Mutating a nanobody against an EthD domain-containing protein

The nanobody covers a largely hydrophobic surface of an EthD domain-containing protein, where helices rich in alanine and leucine lie beside a strand and a loop.

Target sequence: MTVNATVLYPTEADATFDLDYYLKTHMPLVSKNWSKYGLKSWQVIQYQTAPDGSKPYNIGALLTWESADGLKNALAGEEAATVFGDVPNFSNKSPIFIAGDIVGTS

Starting nanobody: EVQLVESGGGLVQPGRSLTLSCAASGFSFKYFVYGWYRQAPGKQRELVAAISDDGTYYADSVKGRFTISRDNAKNSIYLQMNSLRPEDTALYYCARSLPNMSEDLAVWGQGTQVTVSS

This is the structural model for those sequences.
Amino acid sequence: MTVNATVLYPTEADATFDLDYYLKTHMPLVSKNWSKYGLKSWQVIQYQTAPDGSKPYNIGALLTWESADGLKNALAGEEAATVFGDVPNFSNKSPIFIAGDIVGTS
Amino acid sequence: EVQLVESGGGLVQPGRSLTLSCAASGFSFKYFVYGWYRQAPGKQRELVAAISDDGTYYADSVKGRFTISRDNAKNSIYLQMNSLRPEDTALYYCARSLPNMSEDLAVWGQGTQVTVSS
Repeated sequence: MTVNATVLYPTEADATFDLDYYLKTHMPLVSKNWSKYGLKSWQVIQYQTAPDGSKPYNIGALLTWESADGLKNALAGEEAATVFGDVPNFSNKSPIFIAGDIVGTS
Repeated sequence: EVQLVESGGGLVQPGRSLTLSCAASGFSFKYFVYGWYRQAPGKQRELVAAISDDGTYYADSVKGRFTISRDNAKNSIYLQMNSLRPEDTALYYCARSLPNMSEDLAVWGQGTQVTVSS
């Protein structure tokens, strides 16, 4: 069963995020290191301000994995140090990381 | 490969103290949360204590008696267990987790046995 991992970077007054680095360097690094564990694709979202004026997150990444075991193995593998160690190069804030089964598509 | 190795378990009398150690191999990124869990016979595994850059957590049953600590230079996590009781008898596990503390995505050690008995 395919799973999604969602990575969210918060909107805060002192938050910085280098989107160009993220798209051109970080996400290709993620693909290179984690494709062997079944990472199939990713999408990066730059969030808009909601109609009520709120914007709790600035940037999100949606990662589609072939299986829950693949995601687990990627997080336990040696490559996780490289992937997570790269975060300071584009963000001064820690991301939120959540995951779940993909239970519907159109 | 990230591995966690627990040590320091043993047989101790009620009221005594014991220190558990967890040695982490591989790269330790400060983003992760480290925790001690325990599983007594016939019971579900429960979170005992956790430590991250943001602070510490203790289960109510151990608060005031147990202290979790971290030595970044040695890449090690410790659990100081004071005033041990028979109900603290369990297999104790060290785990590395993402901040949401998902057990399914955690890296686990093999455990170290603590037995509190007269």

All structures and binding changes here are computed by a model, not measured. Numbering runs sequentially along each chain, without an antibody scheme.

At the start, the binder's CDR1 loop rests F27 on target A81, F29 on target F84, and Y31 on target F84, S94 and P95. In its CDR3 loop, R96 hydrogen-bonds to the backbone of target L75, L98 meets target L75 and F97, and L105 lies against target L71 and K72. Each mutant adds two binder mutations to the running best, initially this design.

How does mutant 1, with F29→V and L98→D, fare?

Result: It comes out behind in the prediction, with no reliable bound structure. Valine shrinks the side chain that met target F84, while aspartate puts a charge where leucine met target L75 and F97. Either could be costly.

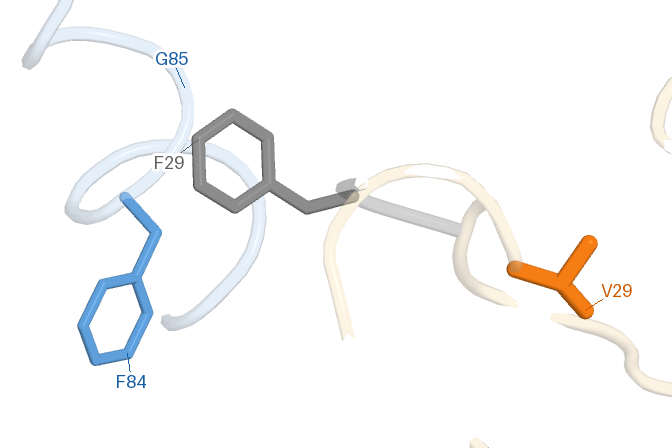
F29→V, overlaid on the earlier pose near target F84 and G85, with the old side chain gray, the new orange and target residues blue. Each close-up shows one of several predicted models, with close polar atoms joined by dashes; the text follows the consensus of the predictions, so the two can differ.

What happens with Y31→F and R96→V in mutant 2?

Result: It is predicted to bind worse, and its placement is uncertain. Phenylalanine drops the hydroxyl of binder Y31, and valine cannot reproduce arginine's hydrogen bond to target L75.

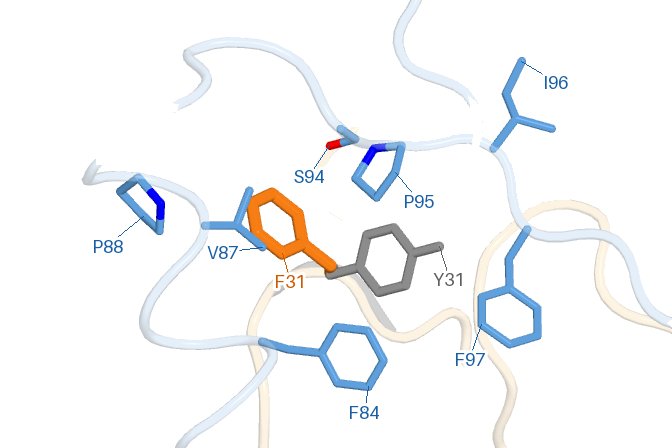
Y31→F beside target F84, S94 and P95.

What do F32→L and R96→T do in mutant 3?

Result: A weaker binder is expected, with no dependable pose. Binder F32 has no steady target contact, so suspicion falls on threonine, probably too short to reach target L75.

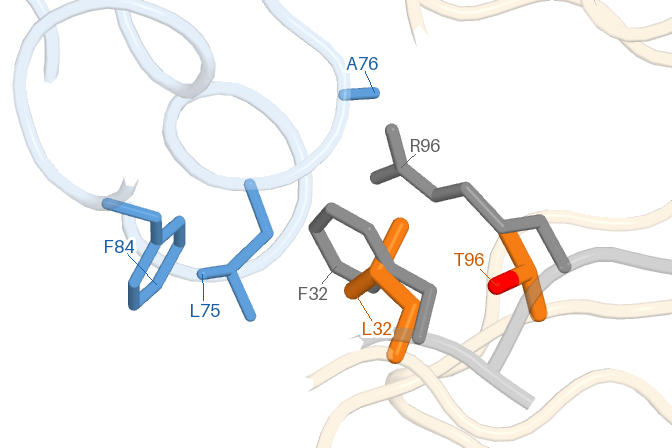
R96→T and F32→L with target L75, A76 and F84.

How does mutant 4, with F27→M and R96→N, compare?

Result: The prediction puts it behind and cannot place it confidently. It gives up both the ring on target A81 and the arginine bonded to target L75. Asparagine can donate hydrogen bonds but has less reach.

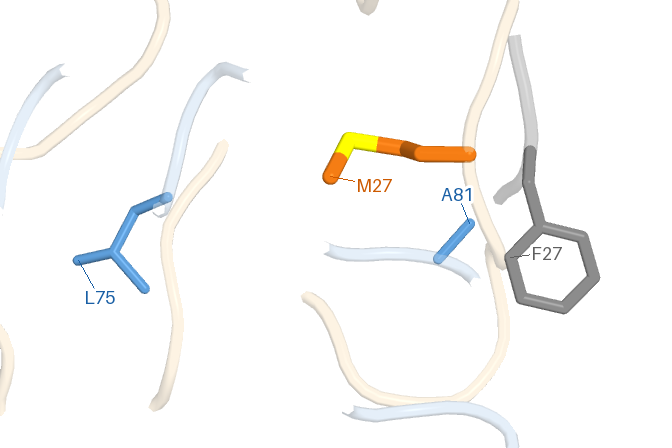
F27→M, overlaid on the earlier pose near target L75 and A81.

What follows from R96→I and D104→W in mutant 5?

Result: It is a poorer predicted binder, without a trustworthy pose. Isoleucine's side chain cannot hydrogen-bond to target L75, and bulky tryptophan replaces an aspartate that only grazed target K72.

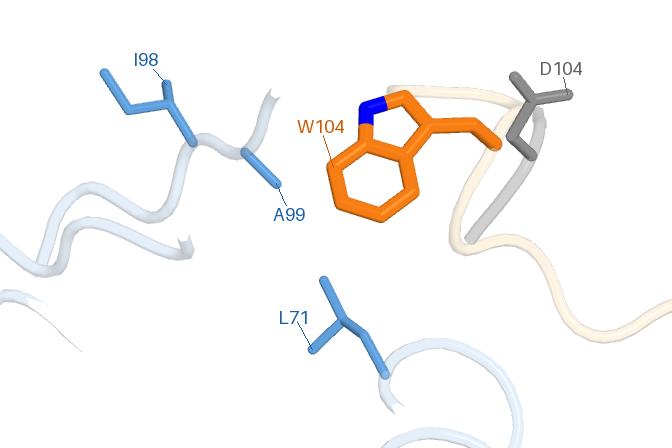
D104→W, overlaid on the earlier pose near target L71, I98 and A99.

How do Y31→R and L105→I affect mutant 6?

Result: It is expected to bind more weakly, and its contacts are unresolved. A charged chain replaces the ring against target F84 and P95, while the side chain that met target L71 and K72 changes shape.

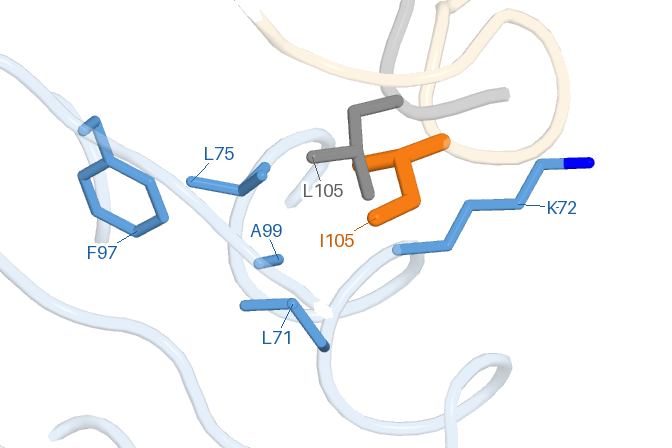
L105→I with target L71, K72 and L75.

What if mutant 7 pairs F29→M with L105→I?

Result: It falls behind in the prediction, with no settled pose. Methionine removes a ring from beside target F84. Isoleucine, shared with mutant 6, branches nearer the backbone than leucine and may fit the target helix less well.

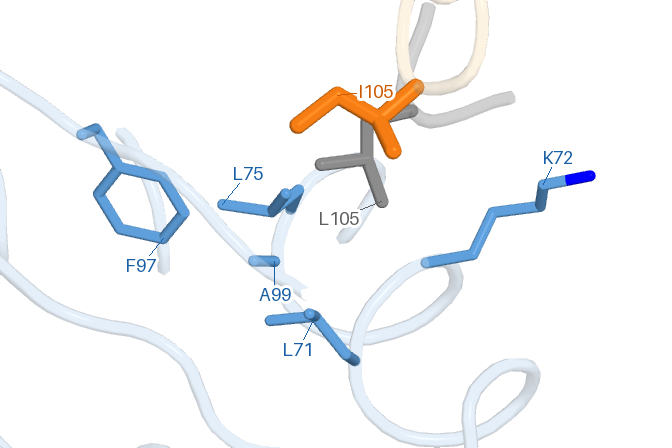
L105→I near target L71, K72, F97 and A99.

Where does mutant 8, with F29→Y and F32→L, land?

Result: Predicted binding is about unchanged, so the start remains the running best. Tyrosine keeps the contact with target F84, and binder position 32 still has no steady partner. This tolerance suggests R96→T was the trouble in mutant 3.

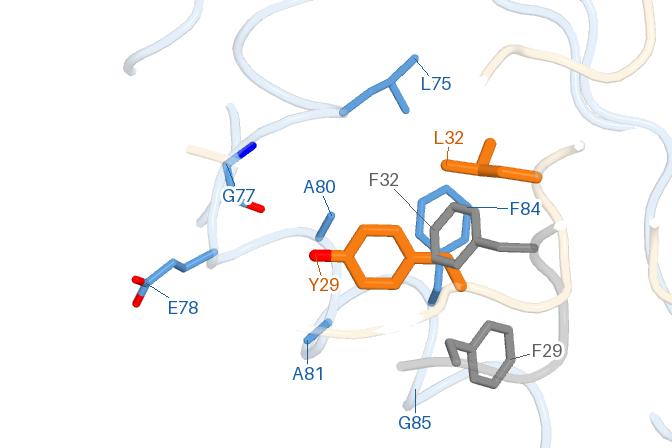
F29→Y and F32→L with target A80, A81 and F84.

What comes of N100→G and L105→Y in mutant 9?

Result: It comes out far ahead in the prediction, and both mutations enter the running best. Tyrosine keeps target L71 and K72 and adds A68 and A99, spanning helix and strand. Glycine only brushes the strand, but binder M101 gains target I98. The larger ring plausibly fills spare room, and glycine may free the loop, though their effects cannot be separated.

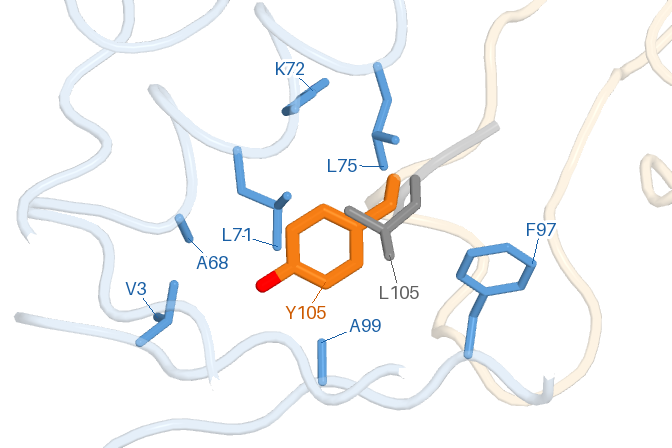
L105→Y among target A68, L71, K72 and A99.

How does mutant 10 do with F29→I and Y105→W?

Result: It is predicted to bind far worse than the running best. Tryptophan meets the same target residues as tyrosine, but isoleucine loses target F84. Binder Y31 leaves target S94 and P95, and binder M101 leaves target I98. New contacts, including a backbone hydrogen bond from binder P99 to target F97, apparently do not compensate.

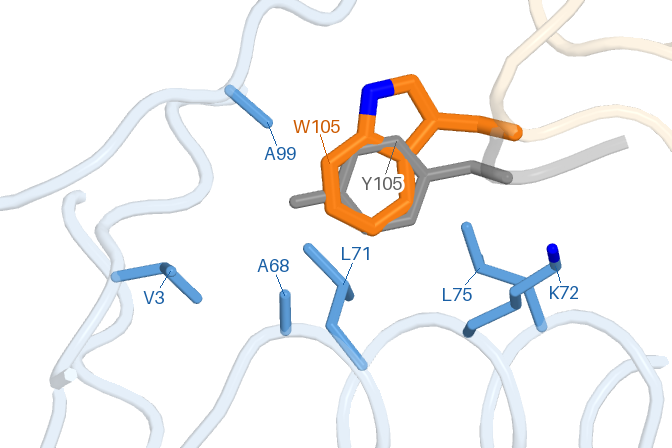
Y105→W among target A68, L71, K72 and A99.

What do F27→V and F29→H bring to mutant 11?

Result: It is roughly level in the prediction and is not kept. Valine holds target A81 but loses A80. Histidine lies against target F84 and hydrogen-bonds to its backbone, while binder Y31 gains target F84 and F97, all without clear net benefit.

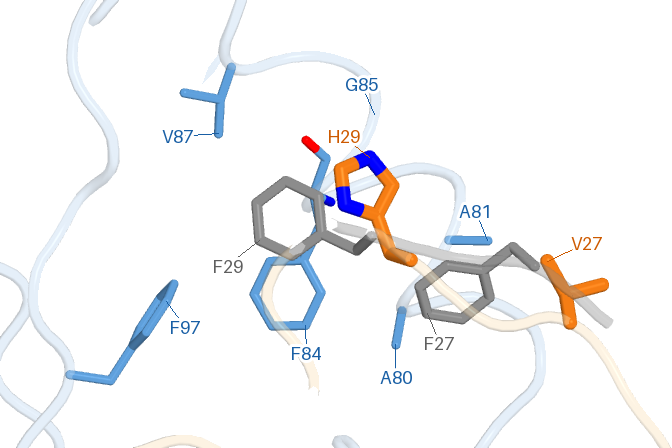
F29→H and F27→V near target A80, A81 and F84.

How about F27→P and Y31→L in mutant 12?

Result: Expected binding stays about the same, and the running best stands. Proline retains target A81, while leucine trades target V87, S94 and P95 for F84. One hydrophobic contact may be standing in for others.

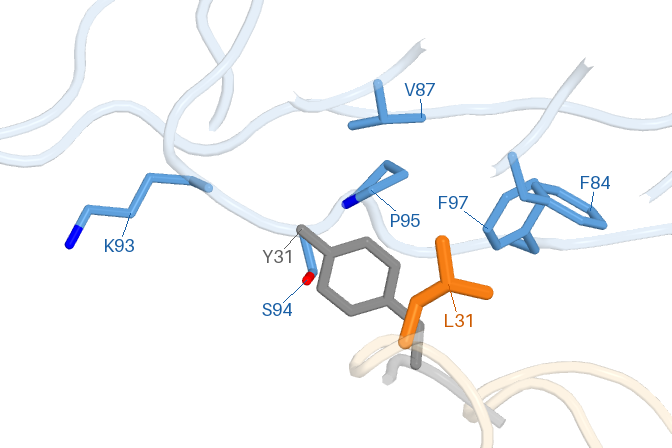
Y31→L beside target F84, V87, S94 and P95.

What is the effect of M101→L and Y105→L in mutant 13?

Result: It is expected to be a weaker binder. Binder L105 misses target A68 and A99, supporting the idea that tyrosine's reach matters. However, binder positions 98 and 101 also lose target L75, even as L101 picks up target A99.

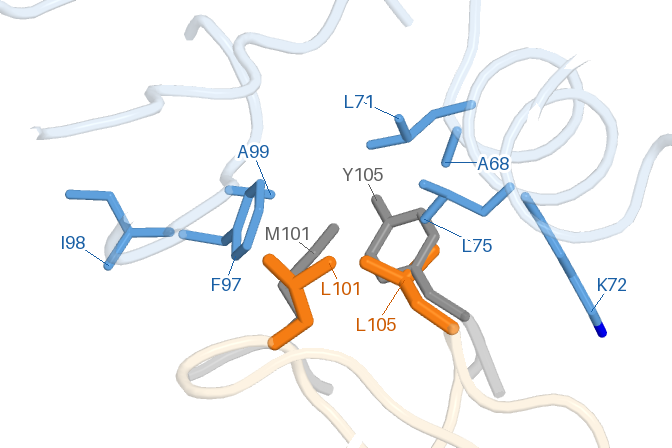
Y105→L and M101→L with target A68, L75, I98 and A99.

How does mutant 14, with S28→L and F29→N, turn out?

Result: It is predicted to bind better and becomes the running best. Leucine makes no steady target contact, and asparagine only skims target A80, A81 and F84, where phenylalanine rested on F84. Binder Y31 gains target F84, while binder F27 loses target A81. These contacts do not clearly explain the gain.

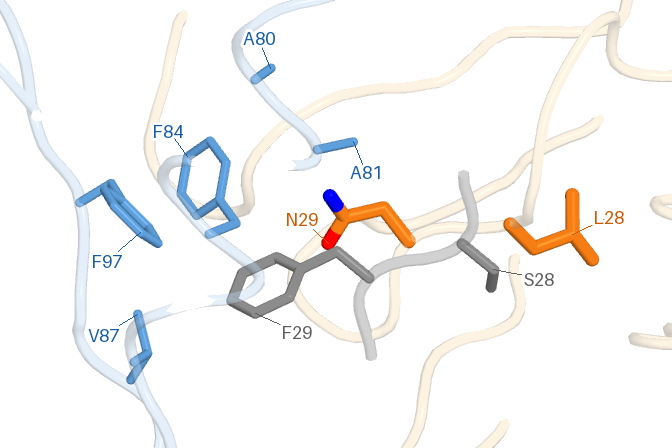
F29→N and S28→L near target A80, A81 and F84.

What happens in mutant 15, with L98→I and M101→F?

Result: It is a far poorer predicted binder. Isoleucine loses target F97, phenylalanine loses target L71 and I98, and binder Y105 slips off target A68. Both replacements are hydrophobic, so shape seems to matter here too.

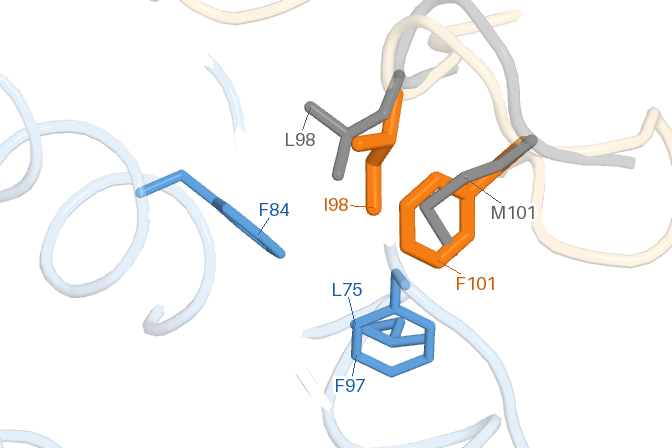
M101→F and L98→I near target L75, F84 and F97, with the old binder overlaid on the new pose.

Where do N29→G and Y31→E leave mutant 16?

Result: It lands far behind in the prediction. Glycine has no steady contact, and glutamate keeps target F84 and P95 but exchanges V87 and S94 for F97. A charge among these nonpolar groups is probably costly, and glycine may loosen the loop.

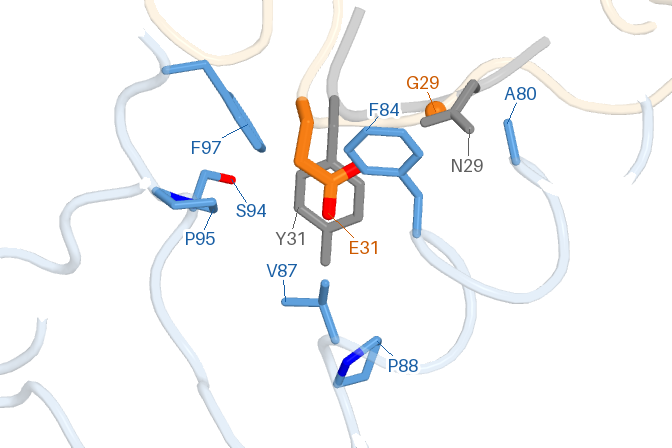
Y31→E and N29→G with target F84, V87, P95 and F97.

How does mutant 17 respond to Y31→N and Y105→L?

Result: Much weaker binding is expected. Asparagine hydrogen-bonds to target S94 and the F84 backbone but no longer packs against F84, and leucine again loses target A68 and A99. Even with new CDR3 backbone bonds to target F97, hydrogen bonding seems unable to replace the lost rings.

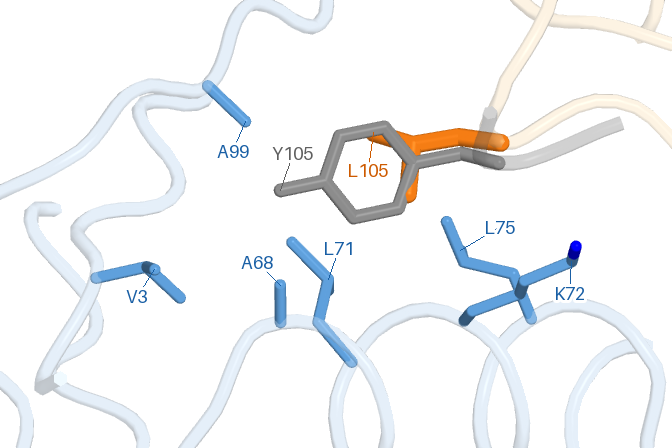
Y105→L among target A68, L71, K72, L75 and A99.

What do L98→D and A106→P mean for mutant 18?

Result: It is predicted to bind far worse, with no reliable pose. Aspartate is a poor chemical match for target L75, F84 and F97, which the leucine touched. Proline replaces an alanine that only grazed target K72, but it may distort the loop.

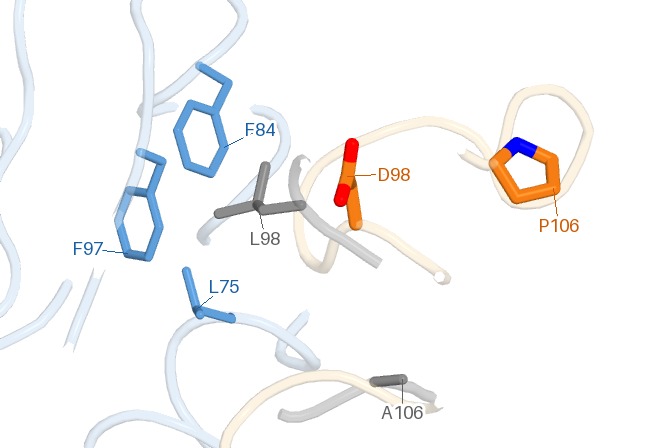
L98→D and A106→P with target L75, F84 and F97.

The overall best is mutant 14, carrying S28→L, F29→N, N100→G and L105→Y. It is predicted to bind far better than the start, with a confidently modelled interface.

Final nanobody: EVQLVESGGGLVQPGRSLTLSCAASGFLNKYFVYGWYRQAPGKQRELVAAISDDGTYYADSVKGRFTISRDNAKNSIYLQMNSLRPEDTALYYCARSLPGMSEDYAVWGQGTQVTVSS

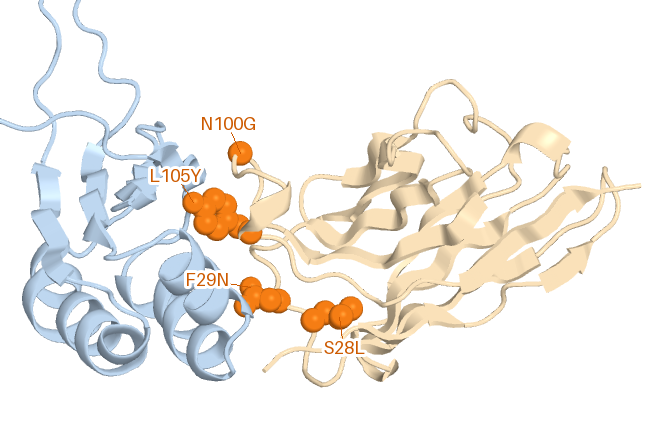
The final complex, with the target pale blue, the binder pale orange and side chains that differ from the start as orange spheres.

Because mutations come in pairs, preferences at single positions are inferences. The predictions favor a well-fitted hydrophobic CDR3: binder L98 against target L75, F84 and F97; flexible M101 across target L71, L75, F97 and I98; and aromatic Y105 reaching target A68 and A99, with glycine at binder position 100. They also favor keeping binder R96, whose long side chain hydrogen-bonds to the backbone of target L75.

In CDR1, the predictions favor Y31 against target F84, V87, S94 and P95, though leucine is tolerated in one pairing. Binder positions 27 and 29 accept more variety, and neither needs a ring. The changes to avoid are those found only in poorer predicted binders: replacing R96, putting a charge at 31 or 98 or a small polar residue at 31, reshaping L98 or M101, and exchanging Y105 for leucine or tryptophan.